# Editing a Minibinder Against an ASCH Domain-Containing Protein

The target, an ASCH domain-containing protein from Candidatus Levybacteria: MHYLLHLPERPFRSIKKGTKKAEGRVFRNTTPYHEMKSGDTITFVNEDTEEKMDVDVLFVHHYPDARKMLVVEGVENISSYGGTIEESIKRYNSFTNYKENIPKYGIYAIGVKPIVKK

The starting design, a 68-residue minibinder: SKMTLEEAVKRIASFIEFQLRQLERIYKLNGGKLSDEDIRDTRKFIVNFARDTLLRVTGELNDDDDAQ

This is the structural model for those sequences.
């Protein structure tokens, strides 16, 4: 399966560089992340520049809250902003609907790896 | 437009299957154990997902924003 998702420049660039290995998302009906599987692909569109990048989906993990996700995945693997776990939790809770929907559906960590074109 | 009942059944079934796999992963990560909290959280997520999926069939709930 192939998906289209948007990212700001900073997380987009971190995935392209390989420093950010997973993307954190909350359930949306238009993109039901639990249906993603290893071997699926995502096209990320840079919200700031319109640049595109194709990635392989390596895994989809699910957690009851952002703290658990950050601890198990590792802050360095999932956050592009650096800083503490507490700062990252605040950031996830600042996104539209995340504060309300994480307790309701949990949060997904989508393992990603850029597809190298020849 | 409204989600069909057939689509809703497929989505709920897919979500339950996913949640069972996540329980298996949690079991392995915790050294072959599941806590009462793990089971309670899984039940909560399945119930919330099923309820909201059915509300999309009735049209009482619409798609969320795509914002990050």
């Amino acid at each position: 399966m192939h998906y289209l998702l948007h990212l700001p420049e900073r997380p987009f660039r971190s995935i392209k560089k390989g420093t950010k290995k997973a993307e954190g998302r909350v359930f949306r009906n238009t993109t039901p992340y639990h249906e993603m599987k290893s071997g699926d692909t995502i096209t990320f569109v840079n919200e700031d520049t319109e640049e595109k990048m194709d990635v392989d989906v390596l895994f989809v993990h699910h957690y009851p809250d952002a703290r658990k996700m950050l601890v198990v995945e590792g802050v360095e693997n999932i956050s592009s902003y650096g800083g503490t776990i507490e700062e990252s939790i605040k950031r996830y809770n600042s996104f539209t609907n995340y504060k309300e929907n994480i307790p309701k559906y949990g949060i997904y960590a989508i393992g990603v790896k850029p597809i190298v074109k020849k | 437009s409204k989600m069909t009942l057939e689509e809703a059944v497929k989505r709920i079934a897919s979500f339950i299957e996913f949640q069972l796999r996540q329980l298996e992963r949690i079991y392995k990560l915790n050294g072959g154990k599941l806590s009462d909290e793990d089971i309670r959280d899984t039940r909560k997520f399945i119930v919330n997902f099923a309820r909201d999926t059915l509300l999309r069939v009735t049209g009482e709930l619409n798609d969320d924003d795509d914002a990050q």

Two binder helices cover the site. The first lies against the target's His34 and a strand running from Val60 to Tyr63. The second meets target Phe27 and the stretch from Pro103 to Gly106. The binder's acidic tail passes a target loop bearing Arg28, Asn29 and Thr30.

Every structure and effect on binding described here is computed, not measured. Each round edits the working design, the best binder predicted up to that point.

## Round 1: Position 63

The first edit puts glycine in place of Asp63, a tail residue that hydrogen-bonds to target Asn29 and rests against Thr30. It is predicted to be neutral and is not kept. Glycine makes no lasting contact, but binder Asp64 now engages the same target loop, which may compensate.

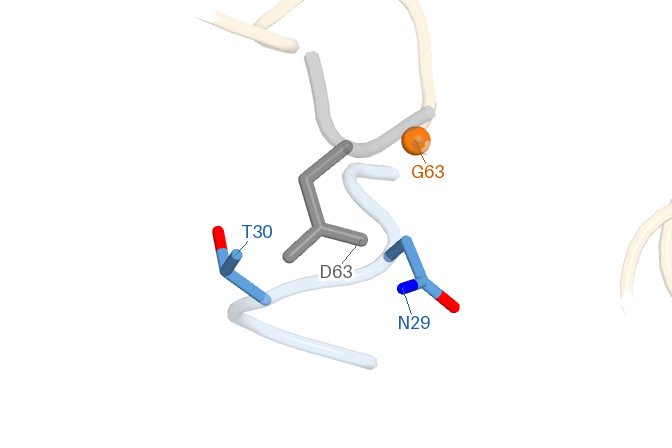
Glycine in place of Asp63 near target Asn29 and Thr30, with the old residue gray, the new one orange and the target's residues blue. Here and below, any dashes link polar atoms that lie close in one sampled model; the discussion ignores those that don't recur across predictions.

## Round 2: Positions 11 and 43

Glutamine goes in place of Arg11, and alanine in place of Arg43. On the first helix, Arg11 hydrogen-bonds to target Asn29, touches Pro32 and forms a salt bridge with Glu35; Arg43, on the second, has no regular partner.

The pair is predicted to improve binding and enters the working design. Gln11 stays against target Pro32 and hydrogen-bonds to His34 and Glu35, while binder Ser14 and Gln22 gain hydrogen bonds too. The shorter side chain may let the helix settle closer, though Ala43, still out of contact, could contribute indirectly.

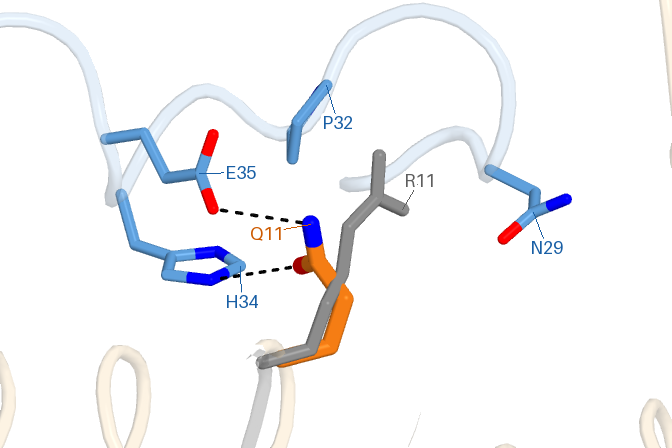
Glutamine in place of Arg11, with target Asn29, Pro32, His34 and Glu35.

## Round 3: Positions 3 and 68

This round tries asparagine in place of Met3, which grazes target Asn29, and isoleucine in place of the terminal Gln68, which rests on target Tyr98. The variant is expected to be a weaker binder and is dropped. Ile68 touches target Arg25 and Tyr98, but Asn3 finds no partner. Binder Gln11 and Ser14 lose their newly gained hydrogen bonds, a plausible source of the cost.

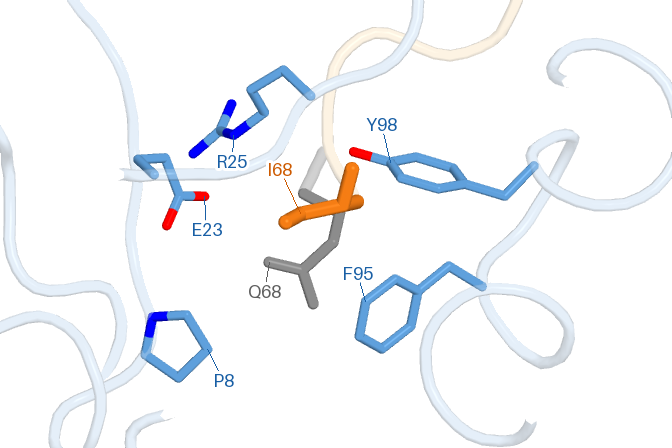
Isoleucine in place of Gln68, with target Arg25, Phe95 and Tyr98.

## Round 4: Positions 3 and 68

The same loop residues, beside target Asn29 and Tyr98, change again: glutamate in place of Met3 and threonine in place of Gln68. These edits are also expected to hurt and are discarded. Thr68 hydrogen-bonds to target Arg25 and touches Phe95 and Tyr98, while Glu3 is disengaged. The same first-helix bonds vanish, suggesting that gains at the tail cannot repay them.

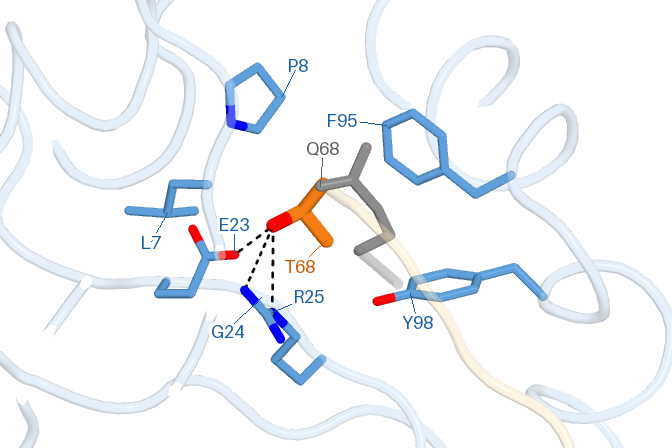
Threonine in place of Gln68, with target Arg25, Phe95 and Tyr98.

## Round 5: Positions 25 and 68

Glutamate in place of Arg25 accompanies methionine in place of Gln68, the neighbor of target Tyr98. From the first helix, binder Arg25 hydrogen-bonds to target His61 and Tyr63 and pairs with Glu73.

Predicted to be deleterious, the edits are set aside. Met68 preserves the tyrosine contact, but Glu25 keeps none of arginine's. The likely problem is an acid where target Glu73 favors a positive charge.

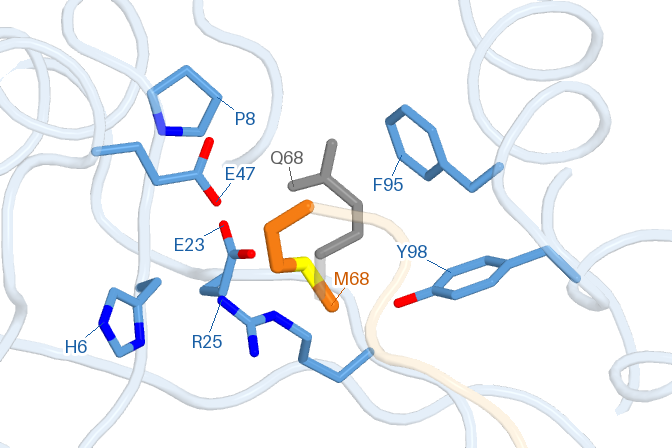
Methionine in place of Gln68, with target Pro8, Arg25, Phe95 and Tyr98.

## Round 6: Position 21

Aspartate goes in place of Arg21, a first-helix residue that only brushes target His34. No real change in binding is expected, and the working design stands. Asp21 does not engage the target, so the charge here probably matters little.

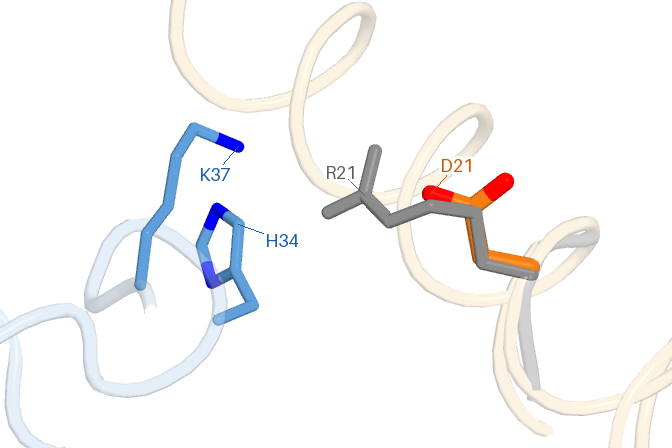
Aspartate in place of Arg21, with target His34 and Lys37.

## Round 7: Position 49

The edit is valine in place of Phe49, which sits on the second helix against target Phe27, His34 and Tyr105. It is predicted to be beneficial and is carried forward.

Val49 still meets target Phe27 and Tyr105 but leaves His34. Binder Gln11 shifts its side-chain hydrogen bonds to target Asn29, which binder Met3 now lies against as well. The phenyl ring may have crowded this patch, whereas valine supplies a nonpolar surface in less space.

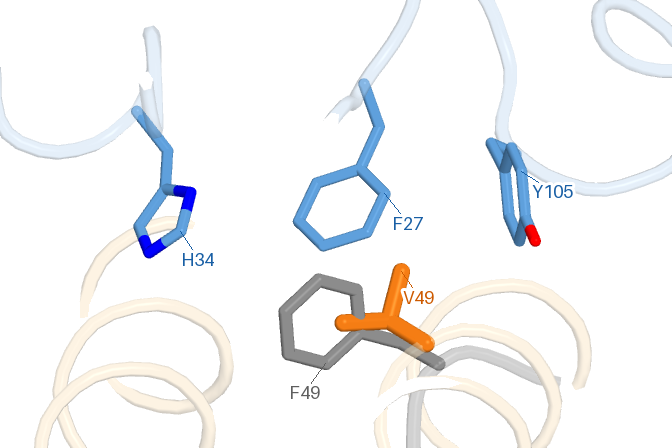
Valine in place of Phe49, with target Phe27, His34 and Tyr105.

## Round 8: Positions 21 and 63

Next come leucine in place of Arg21 and asparagine in place of Asp63. The arginine skims target His34, and the aspartate now only skims target Asn29 and Thr30. The predicted effect is neutral, so neither edit stays. Both new residues lack stable contacts, and there was apparently little to lose.

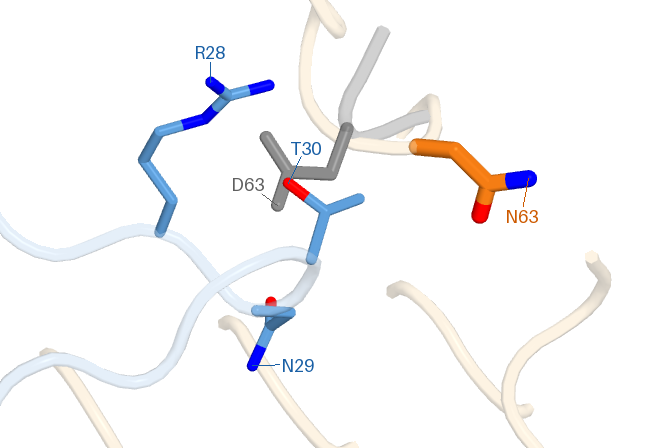
Asparagine in place of Asp63, with target Arg28, Asn29 and Thr30.

## Round 9: Positions 11 and 56

Arginine returns in place of Gln11, with tyrosine in place of Arg56 on the second helix. Both old residues hydrogen-bond to target Asn29, and the glutamine also contacts target Pro32 and His34.

Binding is expected to stay about the same, leaving the working design unchanged. Arg11 bonds to the backbone of target Asn29, while Tyr56 merely leans on that residue. Binder Asp63 gains a hydrogen bond there, perhaps offsetting those lost.

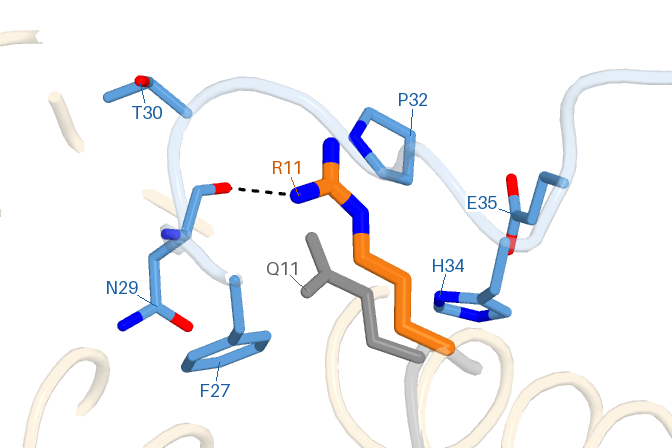
Arginine in place of Gln11, with target Asn29, Pro32 and His34.

## Round 10: Positions 25 and 44

Tyrosine goes in place of both Arg25, the partner of target His61, Tyr63 and Glu73, and Lys44, which bonds from the second helix to the backbone of target Pro103. The combination is predicted to impair binding and is rejected. Tyr25 is out of contact, and Tyr44 hardly reaches target Lys104. Rigid rings seem poor substitutes for these flexible, charged chains, though either edit could be responsible.

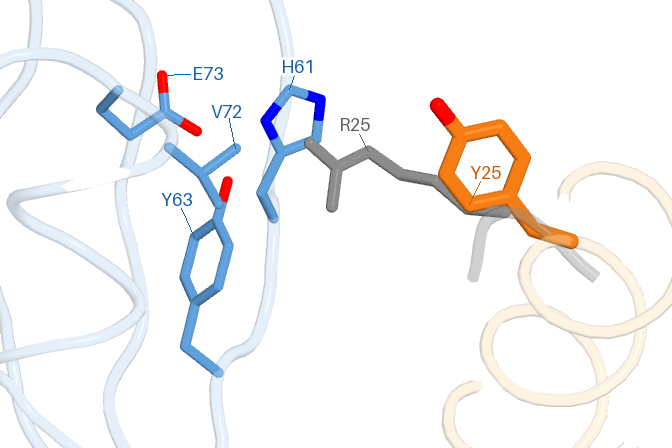
Tyrosine in place of binder Arg25, with target His61, Tyr63 and Glu73.

## Round 11: Position 56

Histidine is tried in place of Arg56, which hydrogen-bonds to target Asn29. A weaker binder is expected, so arginine remains. His56 touches the asparagine without bonding, and binder Gln11 loses part of its own hold on it. Histidine may be too short to support this polar network.

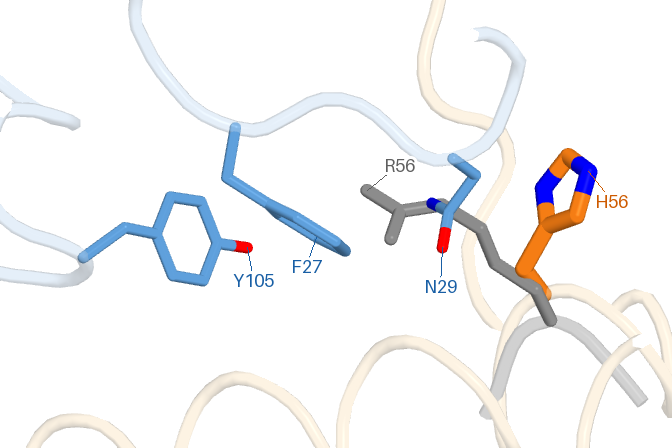
Histidine in place of Arg56, with target Phe27, Asn29 and Tyr105.

## Round 12: Position 63

Alanine stands in place of Asp63, at the fringe of target Asn29 and Thr30. The edit is predicted to be neutral and is not adopted. Ala63 has no lasting partner and other contacts hold, consistent with a dispensable side chain.

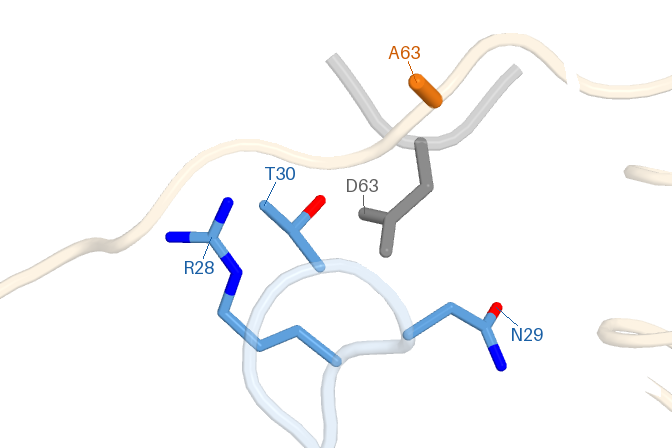
Alanine in place of Asp63, with target Arg28, Asn29 and Thr30.

## Round 13: Position 41

The second helix receives tyrosine in place of Asp41, which lightly touches target Pro64. This is expected neither to help nor to hurt, and aspartate stays. Tyr41 does lie against the proline, but a contact at the rim may bury too little surface to matter.

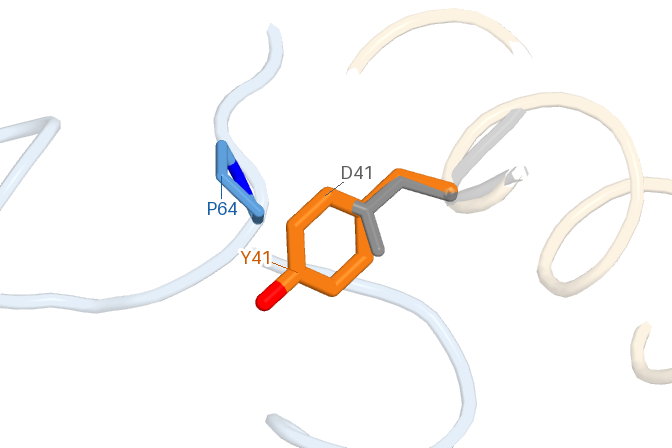
Tyrosine in place of Asp41, with target Pro64.

## Round 14: Position 11

Arginine now goes alone in place of Gln11, which contacts target Asn29, Pro32 and His34. The edit is predicted to be deleterious, and glutamine is retained.

Arg11 keeps those partners and adds a salt bridge to target Glu35, yet binder Thr53 and Arg56 lose their hydrogen bonds to target Asn29. The larger residue seems to gain at its neighbors' expense. The neutral prediction alongside Tyr56 in round 9 suggests that this cost depends on context.

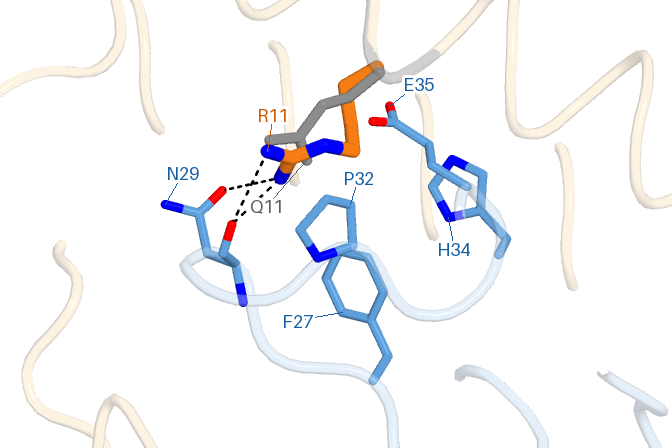
Arginine in place of Gln11, with target Asn29, Pro32, His34 and Glu35.

## Round 15: Positions 9 and 56

Leucine goes in place of both Val9, a first-helix residue with no target partner, and Arg56, which bonds to target Asn29. The pair is expected to hurt and is not kept. Leu56 touches the asparagine but cannot hydrogen-bond through its side chain. That may explain the result, although Leu9, also out of contact, could disturb the binder's own packing.

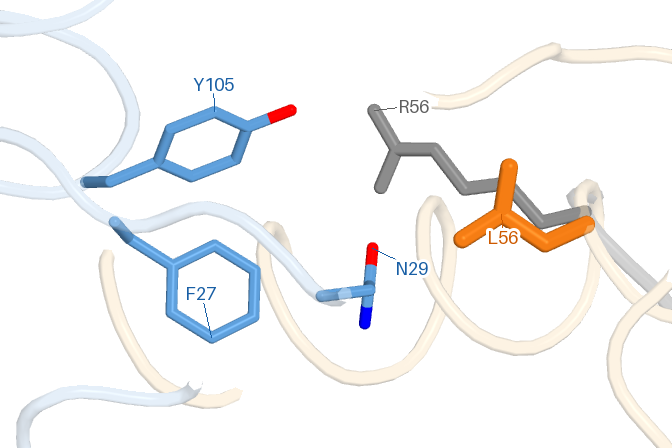
Leucine in place of Arg56, with target Phe27, Asn29 and Tyr105.

## Round 16: Positions 18 and 51

The edits are threonine in place of Phe18 and glutamate in place of Arg51. On the first helix, Phe18 nestles among target His34, Val60, His62 and Tyr108; on the second, Arg51 sits near the like-charged target Lys104.

The variant is expected to be a far weaker binder and is discarded. Thr18 only grazes target His34, and Glu51 forms no salt bridge. Since removing a repulsion should do little harm, the vacated aromatic pocket is the likelier cause.

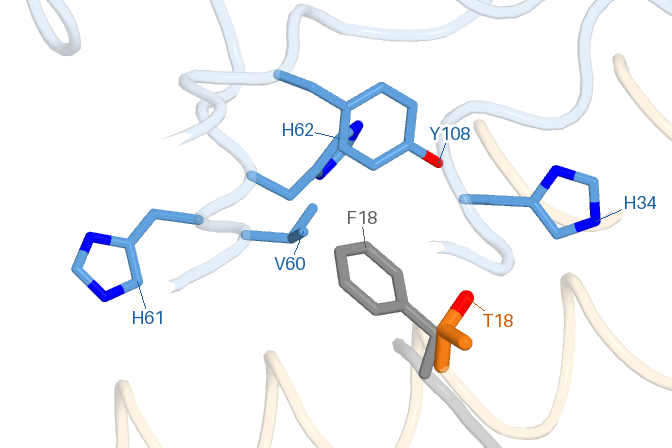
Threonine in place of Phe18, with target His34, Val60, His62 and Tyr108.

## Round 17: Positions 52 and 63

Histidine in place of Asp52 comes with leucine in place of the lightly engaged Asp63. From the second helix, Asp52 pairs with target Lys104 and hydrogen-bonds to Tyr105.

Together they are predicted to impair binding, so neither is retained. Leu63 finds no partner. His52 bonds to target Asn29 and Tyr105 and touches Phe27, but the salt bridge is gone, as are binder Gln11's bonds to the asparagine. Both the lost charge and competition for that partner may contribute.

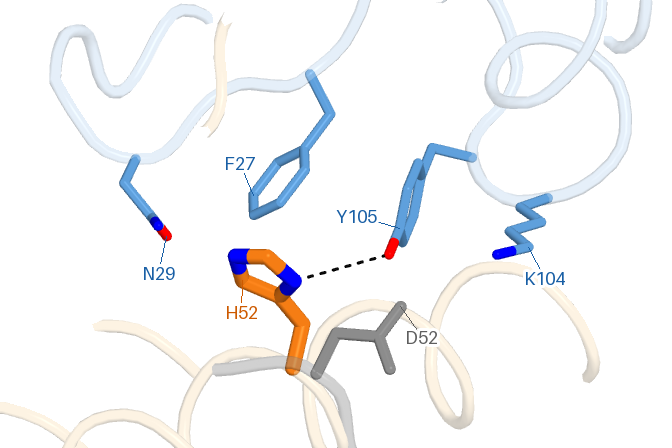
Histidine in place of Asp52, with target Phe27, Asn29, Lys104 and Tyr105.

## Round 18: Positions 63 and 66

The tail takes tyrosine in place of Asp63, which brushes target Asn29 and Thr30, and glutamine in place of Asp66, which forms a salt bridge with target Arg28. Predicted binding is about unchanged, and the working design stands. Tyr63 rests on target Asn29 and Thr30, while Gln66 touches target Arg28 and bonds to the Asn29 backbone, possibly balancing the lost ion pair.

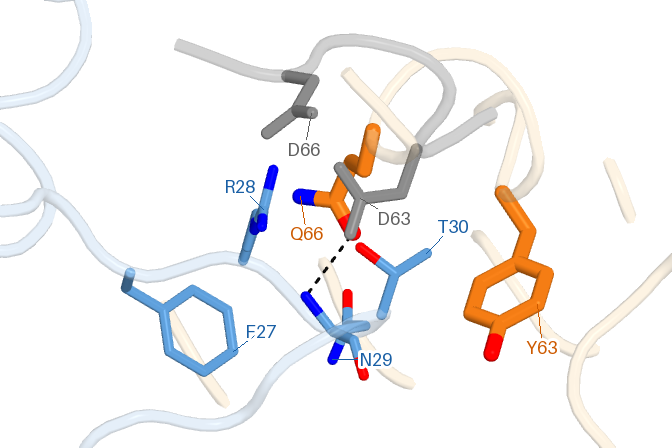
Glutamine in place of Asp66 and tyrosine in place of Asp63 near target Arg28, Asn29 and Thr30, with the old binder overlaid on the new pose.

## The final design

The best design overall is the one reached in round 7: SKMTLEEAVKQIASFIEFQLRQLERIYKLNGGKLSDEDIRDTAKFIVNVARDTLLRVTGELNDDDDAQ

It carries glutamine in place of Arg11, alanine in place of Arg43 and valine in place of Phe49. It is expected to be a far stronger binder than the start, and its interface is predicted with confidence.

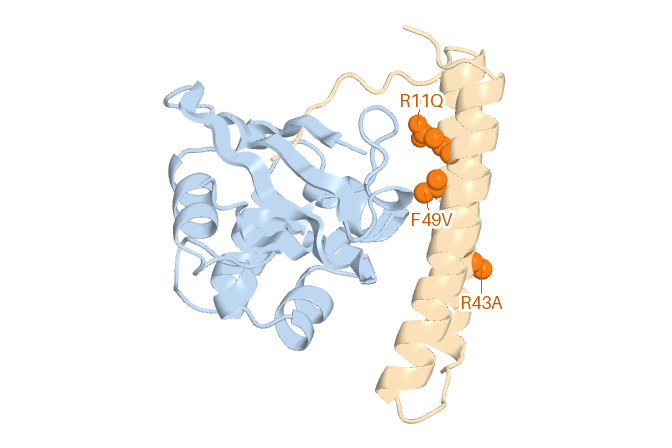
The final complex, with the target pale blue, the binder pale orange and the side chains that differ from the start as orange spheres.

## What this target wants

The predictions favor a large aromatic residue at binder position 18, arginine at 25 facing target Glu73, and aspartate at 52 facing target Lys104, although each was changed only alongside another edit. Binder Phe45 also packs broadly but is untested. At position 49, compact valine is preferred to phenylalanine.

Around target Asn29, the favored arrangement is a hydrogen-bond network from binder Gln11, Thr53 and Arg56. Binder positions 21, 41, 63 and 66 appear tolerant.

The predictions argue against shrinking the aromatic anchor, removing the charges at 25 and 52, or adding contacts that cost the binder its existing hydrogen bonds.